Refining a minibinder against ubiquitin-conjugating enzyme E2 N

The starting design is a 71-residue helical minibinder that lays its second and third helices against its target, ubiquitin-conjugating enzyme E2 N. Every structure here is predicted, and every binding outcome is inferred from those predictions rather than measured.

Target sequence: MTGLGAPHRIIKETQRLLAEPVPGIKAEPEESNARYFHVVIAGPQDSPFEGGTFKLELFLPEYPMAAPIVRFMTKIYHPNVDKLGRICLYILKDKWSPALQIRTVLLLIQALLSAPNPDDPLANDVAEQWKANEAQAIETARAWSRP

Starting design: GFEELKKLLDEMEKNEHPSPSEMKMAFIDALIEILASAEFETDEELDEFDDKTTALVMRFMKLIRKKRKKQ

Computed backbone of the complex, before any changes:
């Protein structure tokens, strides 16, 4: 069984990601478990998260047939990330597609930091605070993002 | 397909577009439609699709940054 299936995709995608790193994203598989990634995303420039360093973990138990399980390990004040660090992004849930690769998932998470969407149907309690007083919500996000 | 997503990005760049949140929603909805129709027979086709997707996501983030700076 060569060249196809979940282990092949993970191995190939990991090799591509390590050989061609995404700017602002460091992703490394756990040495003892190729289905587990430790990720660090730099807060995007000109976003409320600029200057922050965000650790995430990706777990790929059913990848690519199911989306990666992604969690922020670093505290973040974001309308699309809940208090347990879970990402509320529809493309990673009901609209998952096996056509998405690990690299693109990470980029979409980075894009989520660049463009918080408090109007997203999957938005959380922070989203209501964001809509009620955007200036204050941005300052809170910046305060939480400082080391 | 990808041509429609490129056209959406072109429109975002040229117009006084809505907030970054509205731009993100439009971009993600368009990407979801492309993904729903995607079918691949080879690893090469899948990787080519990913390269195109990656490029457009990167372009989207640059546009969001430009919009925020003007605000």
């Amino acid at each position: 069984m060569t060249g196809l299936g979940a282990p092949h995709r993970i191995i190939k995608e990991t090799q591509r990601l390590l050989a061609e790193p995404v700017p602002g994203i460091k992703a490394e598989p756990e040495e003892s478990n190729a289905r587990y990634f430790h990720v660090v995303i730099a807060g995007p420039q000109d976003s409320p998260f600029e200057g922050g360093t965000f650790k995430l973990e990706l777990f790929l138990p059913e990848y690519p047939m199911a989306a990666p399980i992604v969690r922020f390990m670093t505290k973040i004040y974001h309308p699309n990330v809940d208090k347990l660090g879970r990402i509320c992004l529809y493309i990673l849930k009901d609209k998952w597609s096996p056509a998405l690769q690990i690299r693109t998932v990470l980029l979409l998470i980075q894009a989520l930091l660049s463009a918080p969407n408090p109007d997203d149907p999957l938005a959380n309690d922070v989203a209501e605070q964001w809509k009620a007083n955007e200036a204050q919500a941005i300052e809170t996000a910046r305060a939480w993002s400082r080391p | 397909g990808f041509e429609e997503l490129k056209k959406l990005l072109d429109e975002m760049e040229k117009n006084e577009h809505p907030s970054p949140s509205e731009m993100k929603m439009a971009f993600i909805d368009a990407l979801i439609e492309i993904l729903a129709s995607a079918e691949f027979e080879t690893d090469e086709e899948l990787d080519e699709f990913d390269d195109k997707t990656t490029a457009l996501v990167m372009r989207f983030m640059k546009l969001i940054r430009k919009k925020r700076k003007k605000q």

In the middle of the interface, binder residues L31, L35, V57, M58 and M61 cover a largely hydrophobic surface that includes target I91, L100, L107, L108 and A111. Early in helix 3, binder D47, D50 and D51 form salt bridges with a basic patch made of target K12, R16 and R103. At the other end of that helix the charges are reversed, and binder R65, R68 and K69 meet the loop around target D46. Each new design is made from, and compared with, the best so far, called the incumbent.

The first design carries I32V, shortening a helix 2 isoleucine that rests against target I91 and K95. With this substitution in place, the binder is predicted to match the incumbent, which stays. Valine keeps both neighbours and also meets target Y90, so the extra carbon of isoleucine seems dispensable.

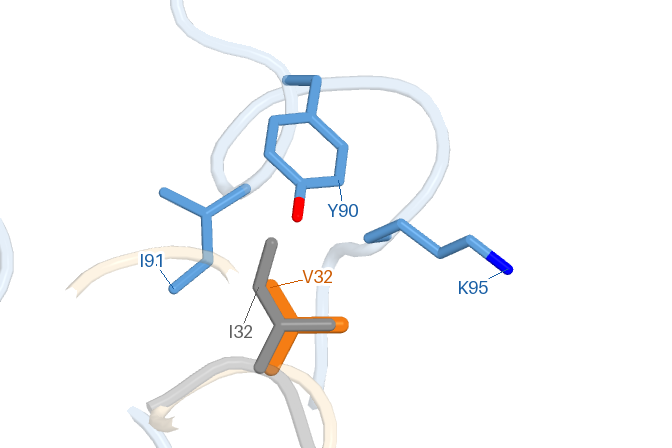
I32V, with the old side chain in gray, the new one in orange and target Y90, I91 and K95 in blue. The close-ups each come from a single predicted structure, whose polar contacts are dashed; the text follows the consensus of the predictions, so the two can differ.

The next design combines S21K and R65A. Binder S21, in helix 2, only grazes target N117 and P118, while R65 hydrogen-bonds to target Q45 and forms a salt bridge with target D46. The modelled hold on the target is looser, and the pair is dropped. The lysine reaches target N117 and pairs with D119, but the alanine has no lasting contact, and binder D47 fits less closely against target R16. A new salt bridge evidently does not guarantee a gain, though this pair cannot show which substitution is responsible.

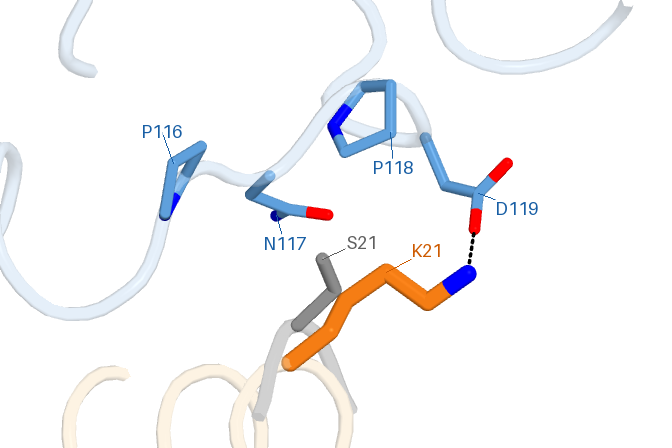
S21K beside target P116, N117, P118 and D119.

S21K is then made alone, replacing the same lightly engaged serine. If tested, it should come out behind the incumbent, so the serine stays. This time the lysine merely brushes target D119, and binder K24 loses its contact with target N117. Lysine seems to fit this edge poorly, and it could account for the previous loss without any help from R65A.

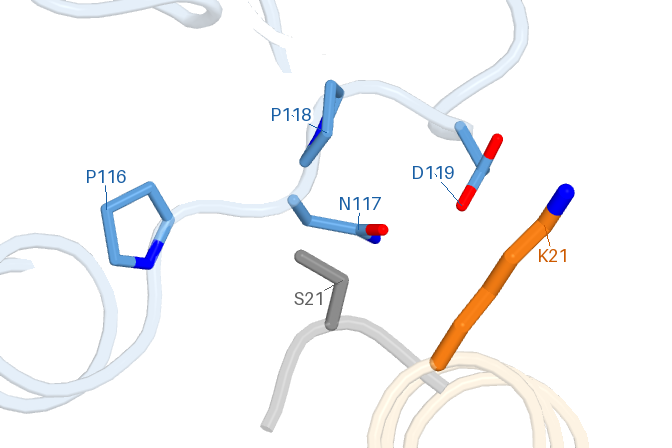
S21K alone, with target P116, N117, P118 and D119.

In helix 3, L46E and T54V come together. The leucine lies against target R9 and A99, and the threonine against target L107. The prediction flags a possible affinity gain, and this design becomes the incumbent. Binder E46 forms salt bridges with target R9 and K12, while V54 touches target R103 as well as L107. Nearby, binder D47 settles against target K12 but gives up its hydrogen bond to Q101, and binder L35 and F49 ease away from target S97 and A99, respectively. Glutamate plausibly suits the basic patch better than leucine, and valine the nonpolar surface better than threonine, but the credit cannot be divided.

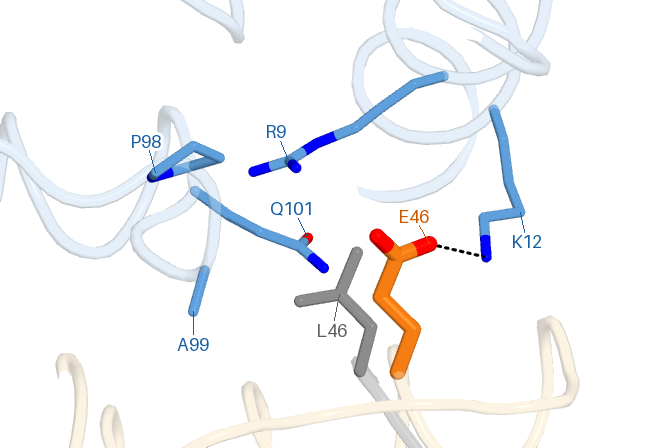
L46E among target R9, K12, P98, A99 and Q101.

K69R changes a lysine near the end of helix 3 that forms a salt bridge with target D46. With arginine in place, the binder is expected to match the incumbent, and the lysine is kept. Arginine makes the same salt bridge, which suggests that either positive side chain will serve.

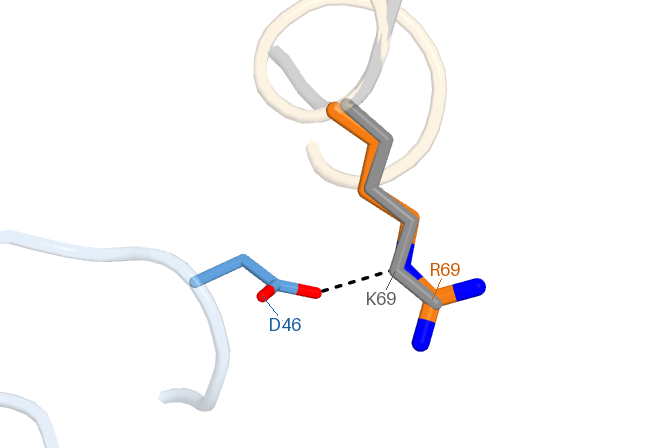
K69R next to target D46.

I64T and R68S alter the same end of the helix. Binder I64 now leans on target S114, while R68 lies against target S47 and S114 and hydrogen-bonds to the backbone of Q45, D46 and S114. The predicted effect is a looser hold, and neither is carried forward. Threonine finds target A115, but serine makes no stable contact. The likely cost is the loss of a side chain long enough to span two stretches of target backbone, although I64T may contribute.

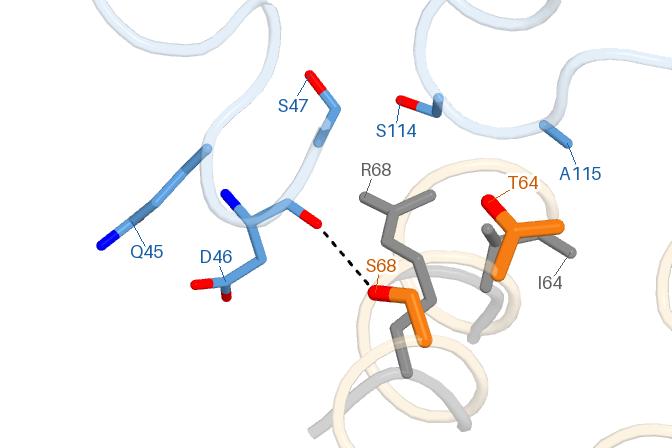
R68S and I64T with target Q45, D46, S47, S114 and A115.

I32Q puts a polar side chain where isoleucine now contacts target Y90, I91 and K95. In a test it should come out level with the incumbent, so it is not adopted. Glutamine keeps the same neighbours, perhaps because its methylene groups can stand in for the isoleucine.

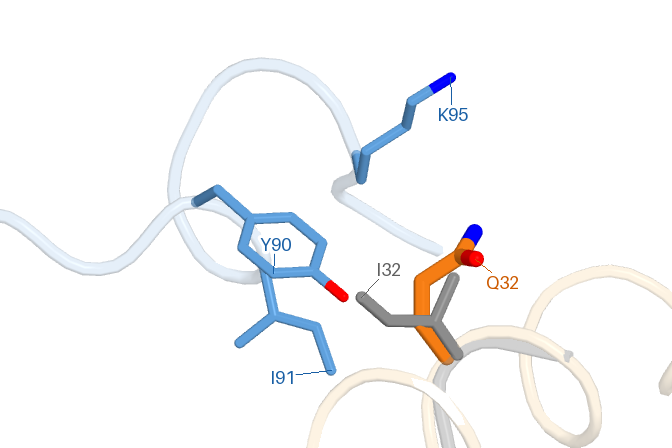
I32Q against target Y90, I91 and K95.

E33P replaces a helix 2 glutamate that has no persistent contact with the target. The computation points to a possible affinity gain, and E33P joins the incumbent. Proline has no persistent contact either, and the only shift is that binder L31 loses touch with target L108, so the contacts do not explain the result. Proline restricts the backbone and can bend a helix, and the substitution also removes a charge, but either explanation is conjecture.

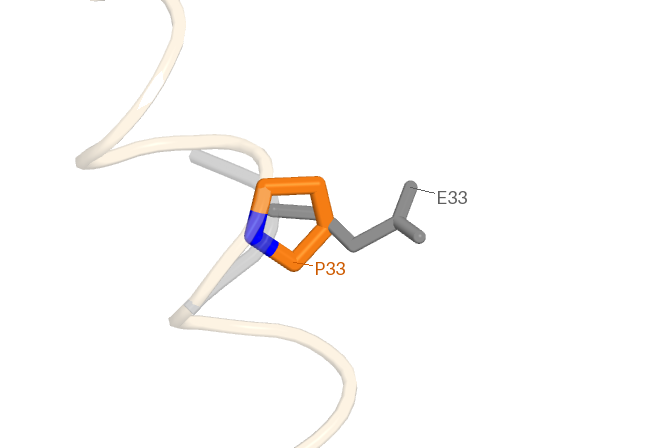
E33P, with no target residue close enough to be drawn.

K69R returns on this new background, where the lysine still pairs with target D46. With it in place, the binder is predicted to perform like the incumbent, which is retained. The salt bridge survives, and the two basic residues again look interchangeable.

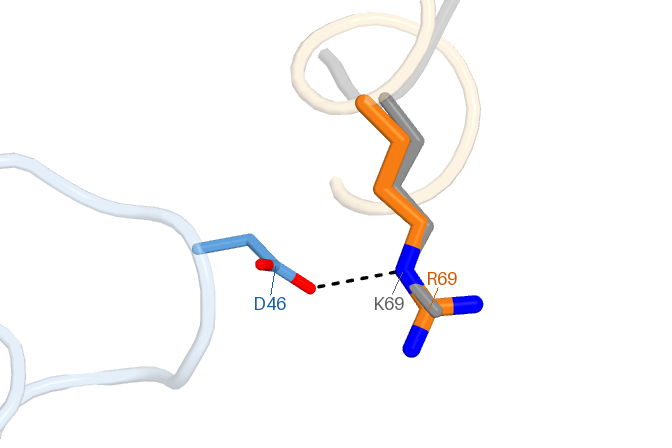
K69R beside target D46.

I32D and A36N are made together in helix 2. The isoleucine sits against target Y90, I91 and K95, and the alanine just reaches target S97. The computed hold is looser, and both are discarded. Aspartate gains a salt bridge with target K95 but loses Y90 and I91, asparagine remains marginal at target S97, and binder F49 moves onto target A99. Since valine and glutamine kept those lost contacts and were tolerated, covering Y90 and I91 probably matters more than pairing with K95, though A36N is not tested separately.

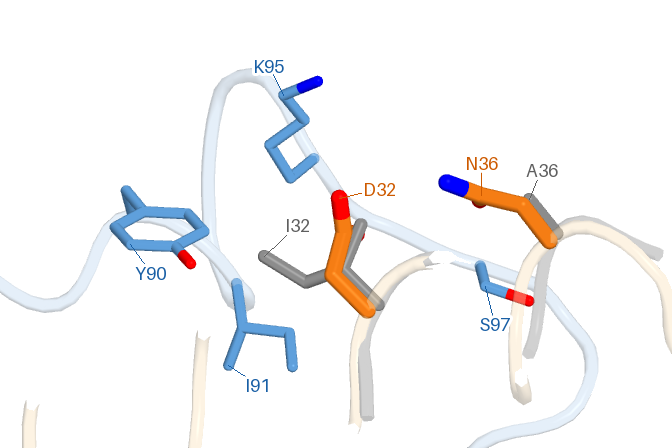
I32D and A36N with target Y90, I91, K95 and S97.

M25I exchanges a helix 2 methionine that at this stage only skims target Y90 and N117. If tested, it should finish level with the incumbent, so methionine stays. Isoleucine skims the same residues, apparently leaving little to gain or lose.

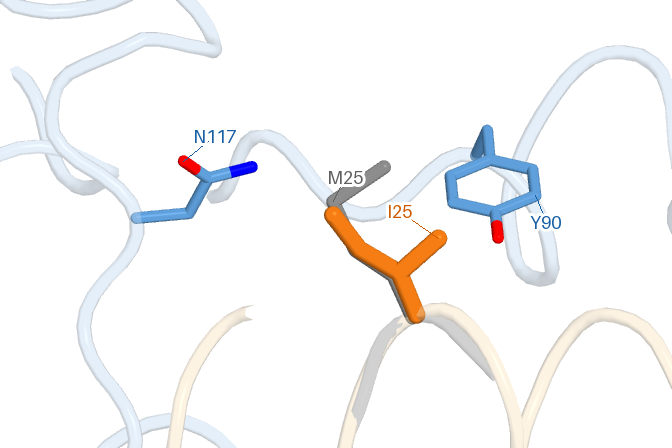
M25I near target Y90 and N117.

L35M changes a helix 2 leucine that nestles against target I91, A99 and L100 and makes a backbone hydrogen bond to target S97. The prediction suggests no change in affinity, and leucine is kept. Methionine preserves these contacts except the one with target I91, while binder L31 regains target L108. The small shifts may offset each other.

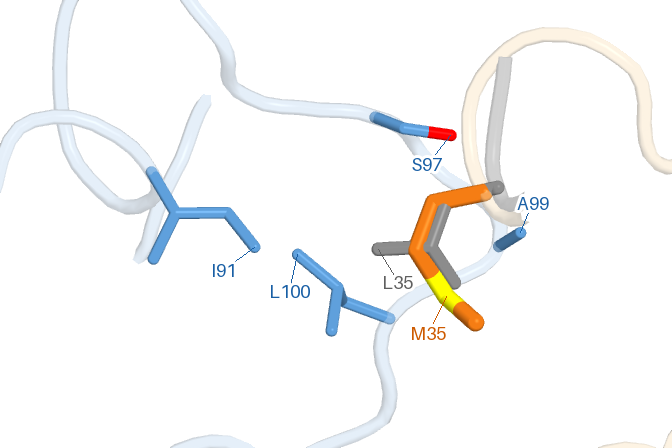
L35M among target I91, S97, A99 and L100.

E46L and F49Y follow in helix 3. The first restores the original leucine in place of the glutamate paired with target R9 and K12, and the second adds a hydroxyl to a ring that lightly touches target A99. With both in place, the binder is predicted to underperform the incumbent, which stands. Leucine returns to target R9 and A99 without the salt bridges, and tyrosine finds no regular partner. Binder D43 loses its salt bridge to target K12, D47 its close fit against that lysine, and L35 its contact with target A99, although binder D47 and V54 pick up target Q101 and T104, respectively. This supports a preference for an acid at position 46, with the caution that F49Y could also be costly.

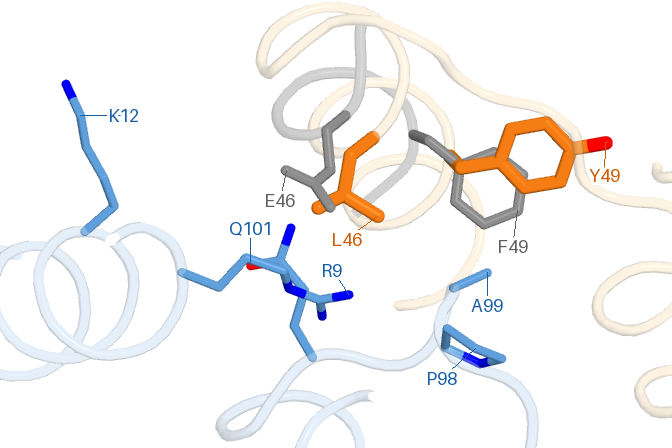
E46L and F49Y with target R9, K12, P98, A99 and Q101.

K24F replaces a helix 2 lysine that lies along target L112 and A115. The modelled hold becomes tighter, and this design is the new incumbent. Phenylalanine keeps those contacts and adds target L89 and A111, while binder I28 comes to rest on target L108. All of these target residues are nonpolar, so an aromatic ring probably fills the site better than lysine and avoids bringing a charge into it.

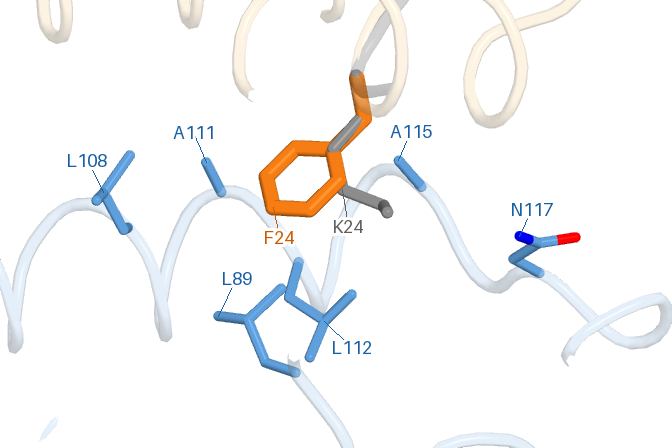
K24F among target L89, L108, A111, L112, A115 and N117.

R68Y swaps out the arginine that currently hydrogen-bonds to the backbone of target D46 and S114 and contacts S47, P48 and S114. It is expected to test level with the incumbent, and arginine remains. Tyrosine lies against target D46, P48 and S114 and keeps the hydrogen bond to the S114 backbone. Set beside the design containing R68S, this suggests that reach and hydrogen bonding matter more here than positive charge.

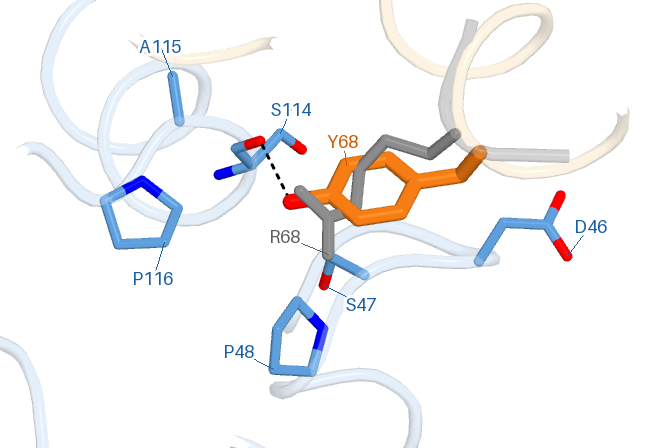
R68Y with target D46, S47, P48, S114, A115 and P116.

D43E and K69R change opposite ends of helix 3. Binder D43 hydrogen-bonds to target H8 and forms a salt bridge with target K12, while binder K69 now simply rests against target D46. The pair registers as possibly neutral for predicted affinity and is not kept. Glutamate retains only the bond to H8, arginine forms a salt bridge with D46, and binder D47 sits less snugly on target K12. A loss at one end might cancel a gain at the other, or both might be unimportant.

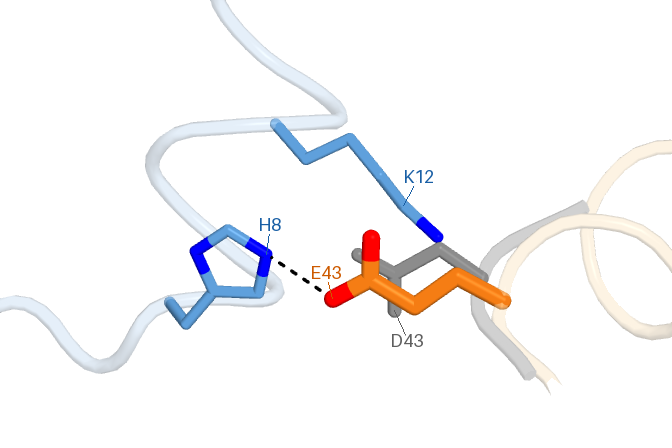
D43E beside target H8 and K12.

D43E alone replaces the same aspartate at target H8 and K12. With it in place, the binder is computed to match the incumbent, so aspartate stays. Glutamate again keeps the hydrogen bond and loses K12. That salt bridge therefore seems dispensable, and no compensation by K69R is needed to explain the previous design.

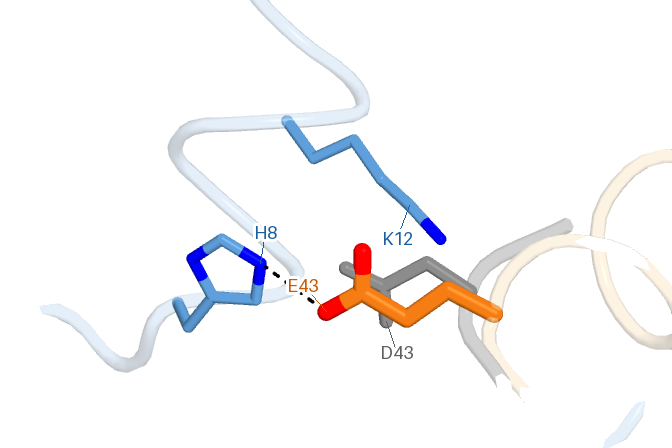
D43E alone, with target H8 and K12.

R65A now appears by itself, removing an arginine that contacts target Q45 and pairs with target D46. The predicted hold is neither tighter nor looser, and the incumbent is unchanged. Alanine makes only glancing contact with those residues, and binder R68 fits less closely against target S114. The salt bridge may be too exposed to water to contribute much. This agrees with S21K being the liability in the earlier pair, although the background has since changed.

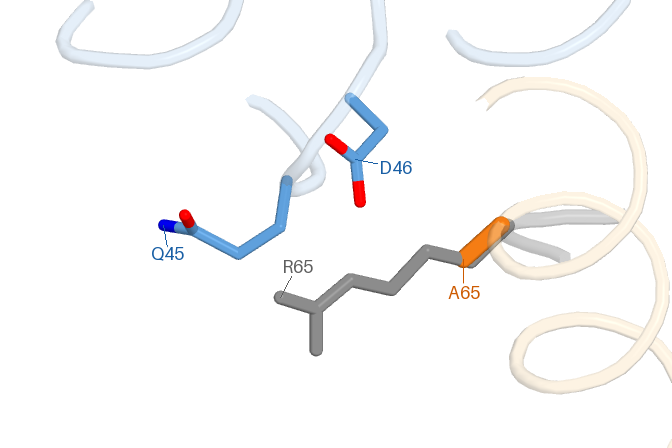
R65A near target Q45 and D46.

I28V is paired with D43E. Binder I28, in helix 2, touches target Y90, I91 and L108, and D43 engages target H8 and K12. If tested, the design should come out even with the incumbent, and it is not adopted. Valine keeps Y90 and I91 but loses L108, and glutamate keeps only H8. Binder L31 and D47 also draw back from target I91 and K12, respectively. The rest of the interface seems able to absorb these losses.

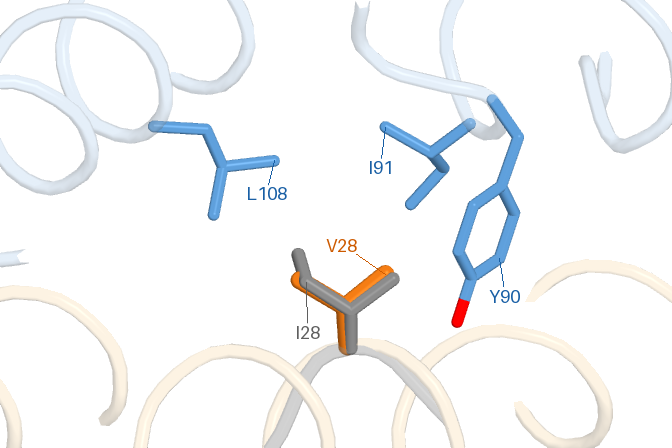
I28V with target Y90, I91 and L108.

The best design overall carries K24F, E33P, L46E and T54V. It is predicted to bind far better than the starting design, and its interface is modelled with confidence.

Final design: GFEELKKLLDEMEKNEHPSPSEMFMAFIDALIPILASAEFETDEEEDEFDDKTVALVMRFMKLIRKKRKKQ

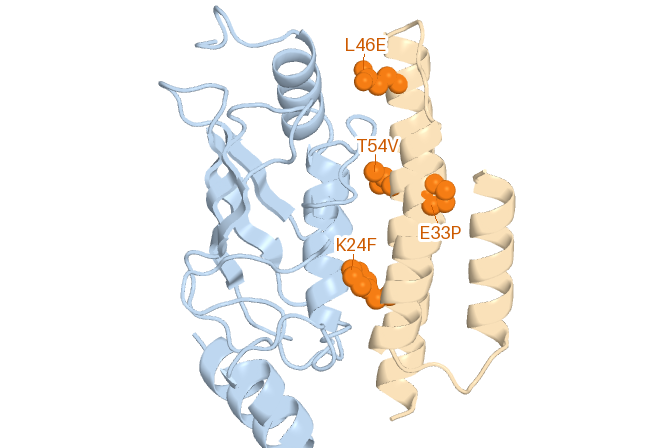
The whole final complex, with the target in pale blue, the binder in pale orange and the side chains that differ from the start as orange spheres.

For this target, the predictions favor a hydrophobic centre with polar flanks. On helix 2, they favor a large nonpolar side chain such as phenylalanine at position 24, facing target L89, A111, L112 and A115. Binder positions 28, 31, 32 and 35 cover target Y90, I91, A99 and L100, with room for valine at 28, valine or glutamine at 32, and methionine at 35. Proline at 33 is favored for reasons the contacts do not reveal. On helix 3, nonpolar residues at 54, 57, 58 and 61 complete the centre over target L107, L108 and A111.

On one flank, the favored design sets acids at binder positions 46, 47, 50 and 51 against target R9, K12, R16 and R103, with either acid at 43 reaching target H8. On the other, the predictions favor a long hydrogen-bonding side chain at 68, arginine or tyrosine, that reaches the backbone of target S114, whereas 65 tolerates alanine and 69 takes either lysine or arginine. They argue against lysine at binder position 21 and, on the evidence of paired substitutions only, against aspartate at 32 with asparagine at 36, leucine at 46 with tyrosine at 49, and short polar residues at 64 and 68.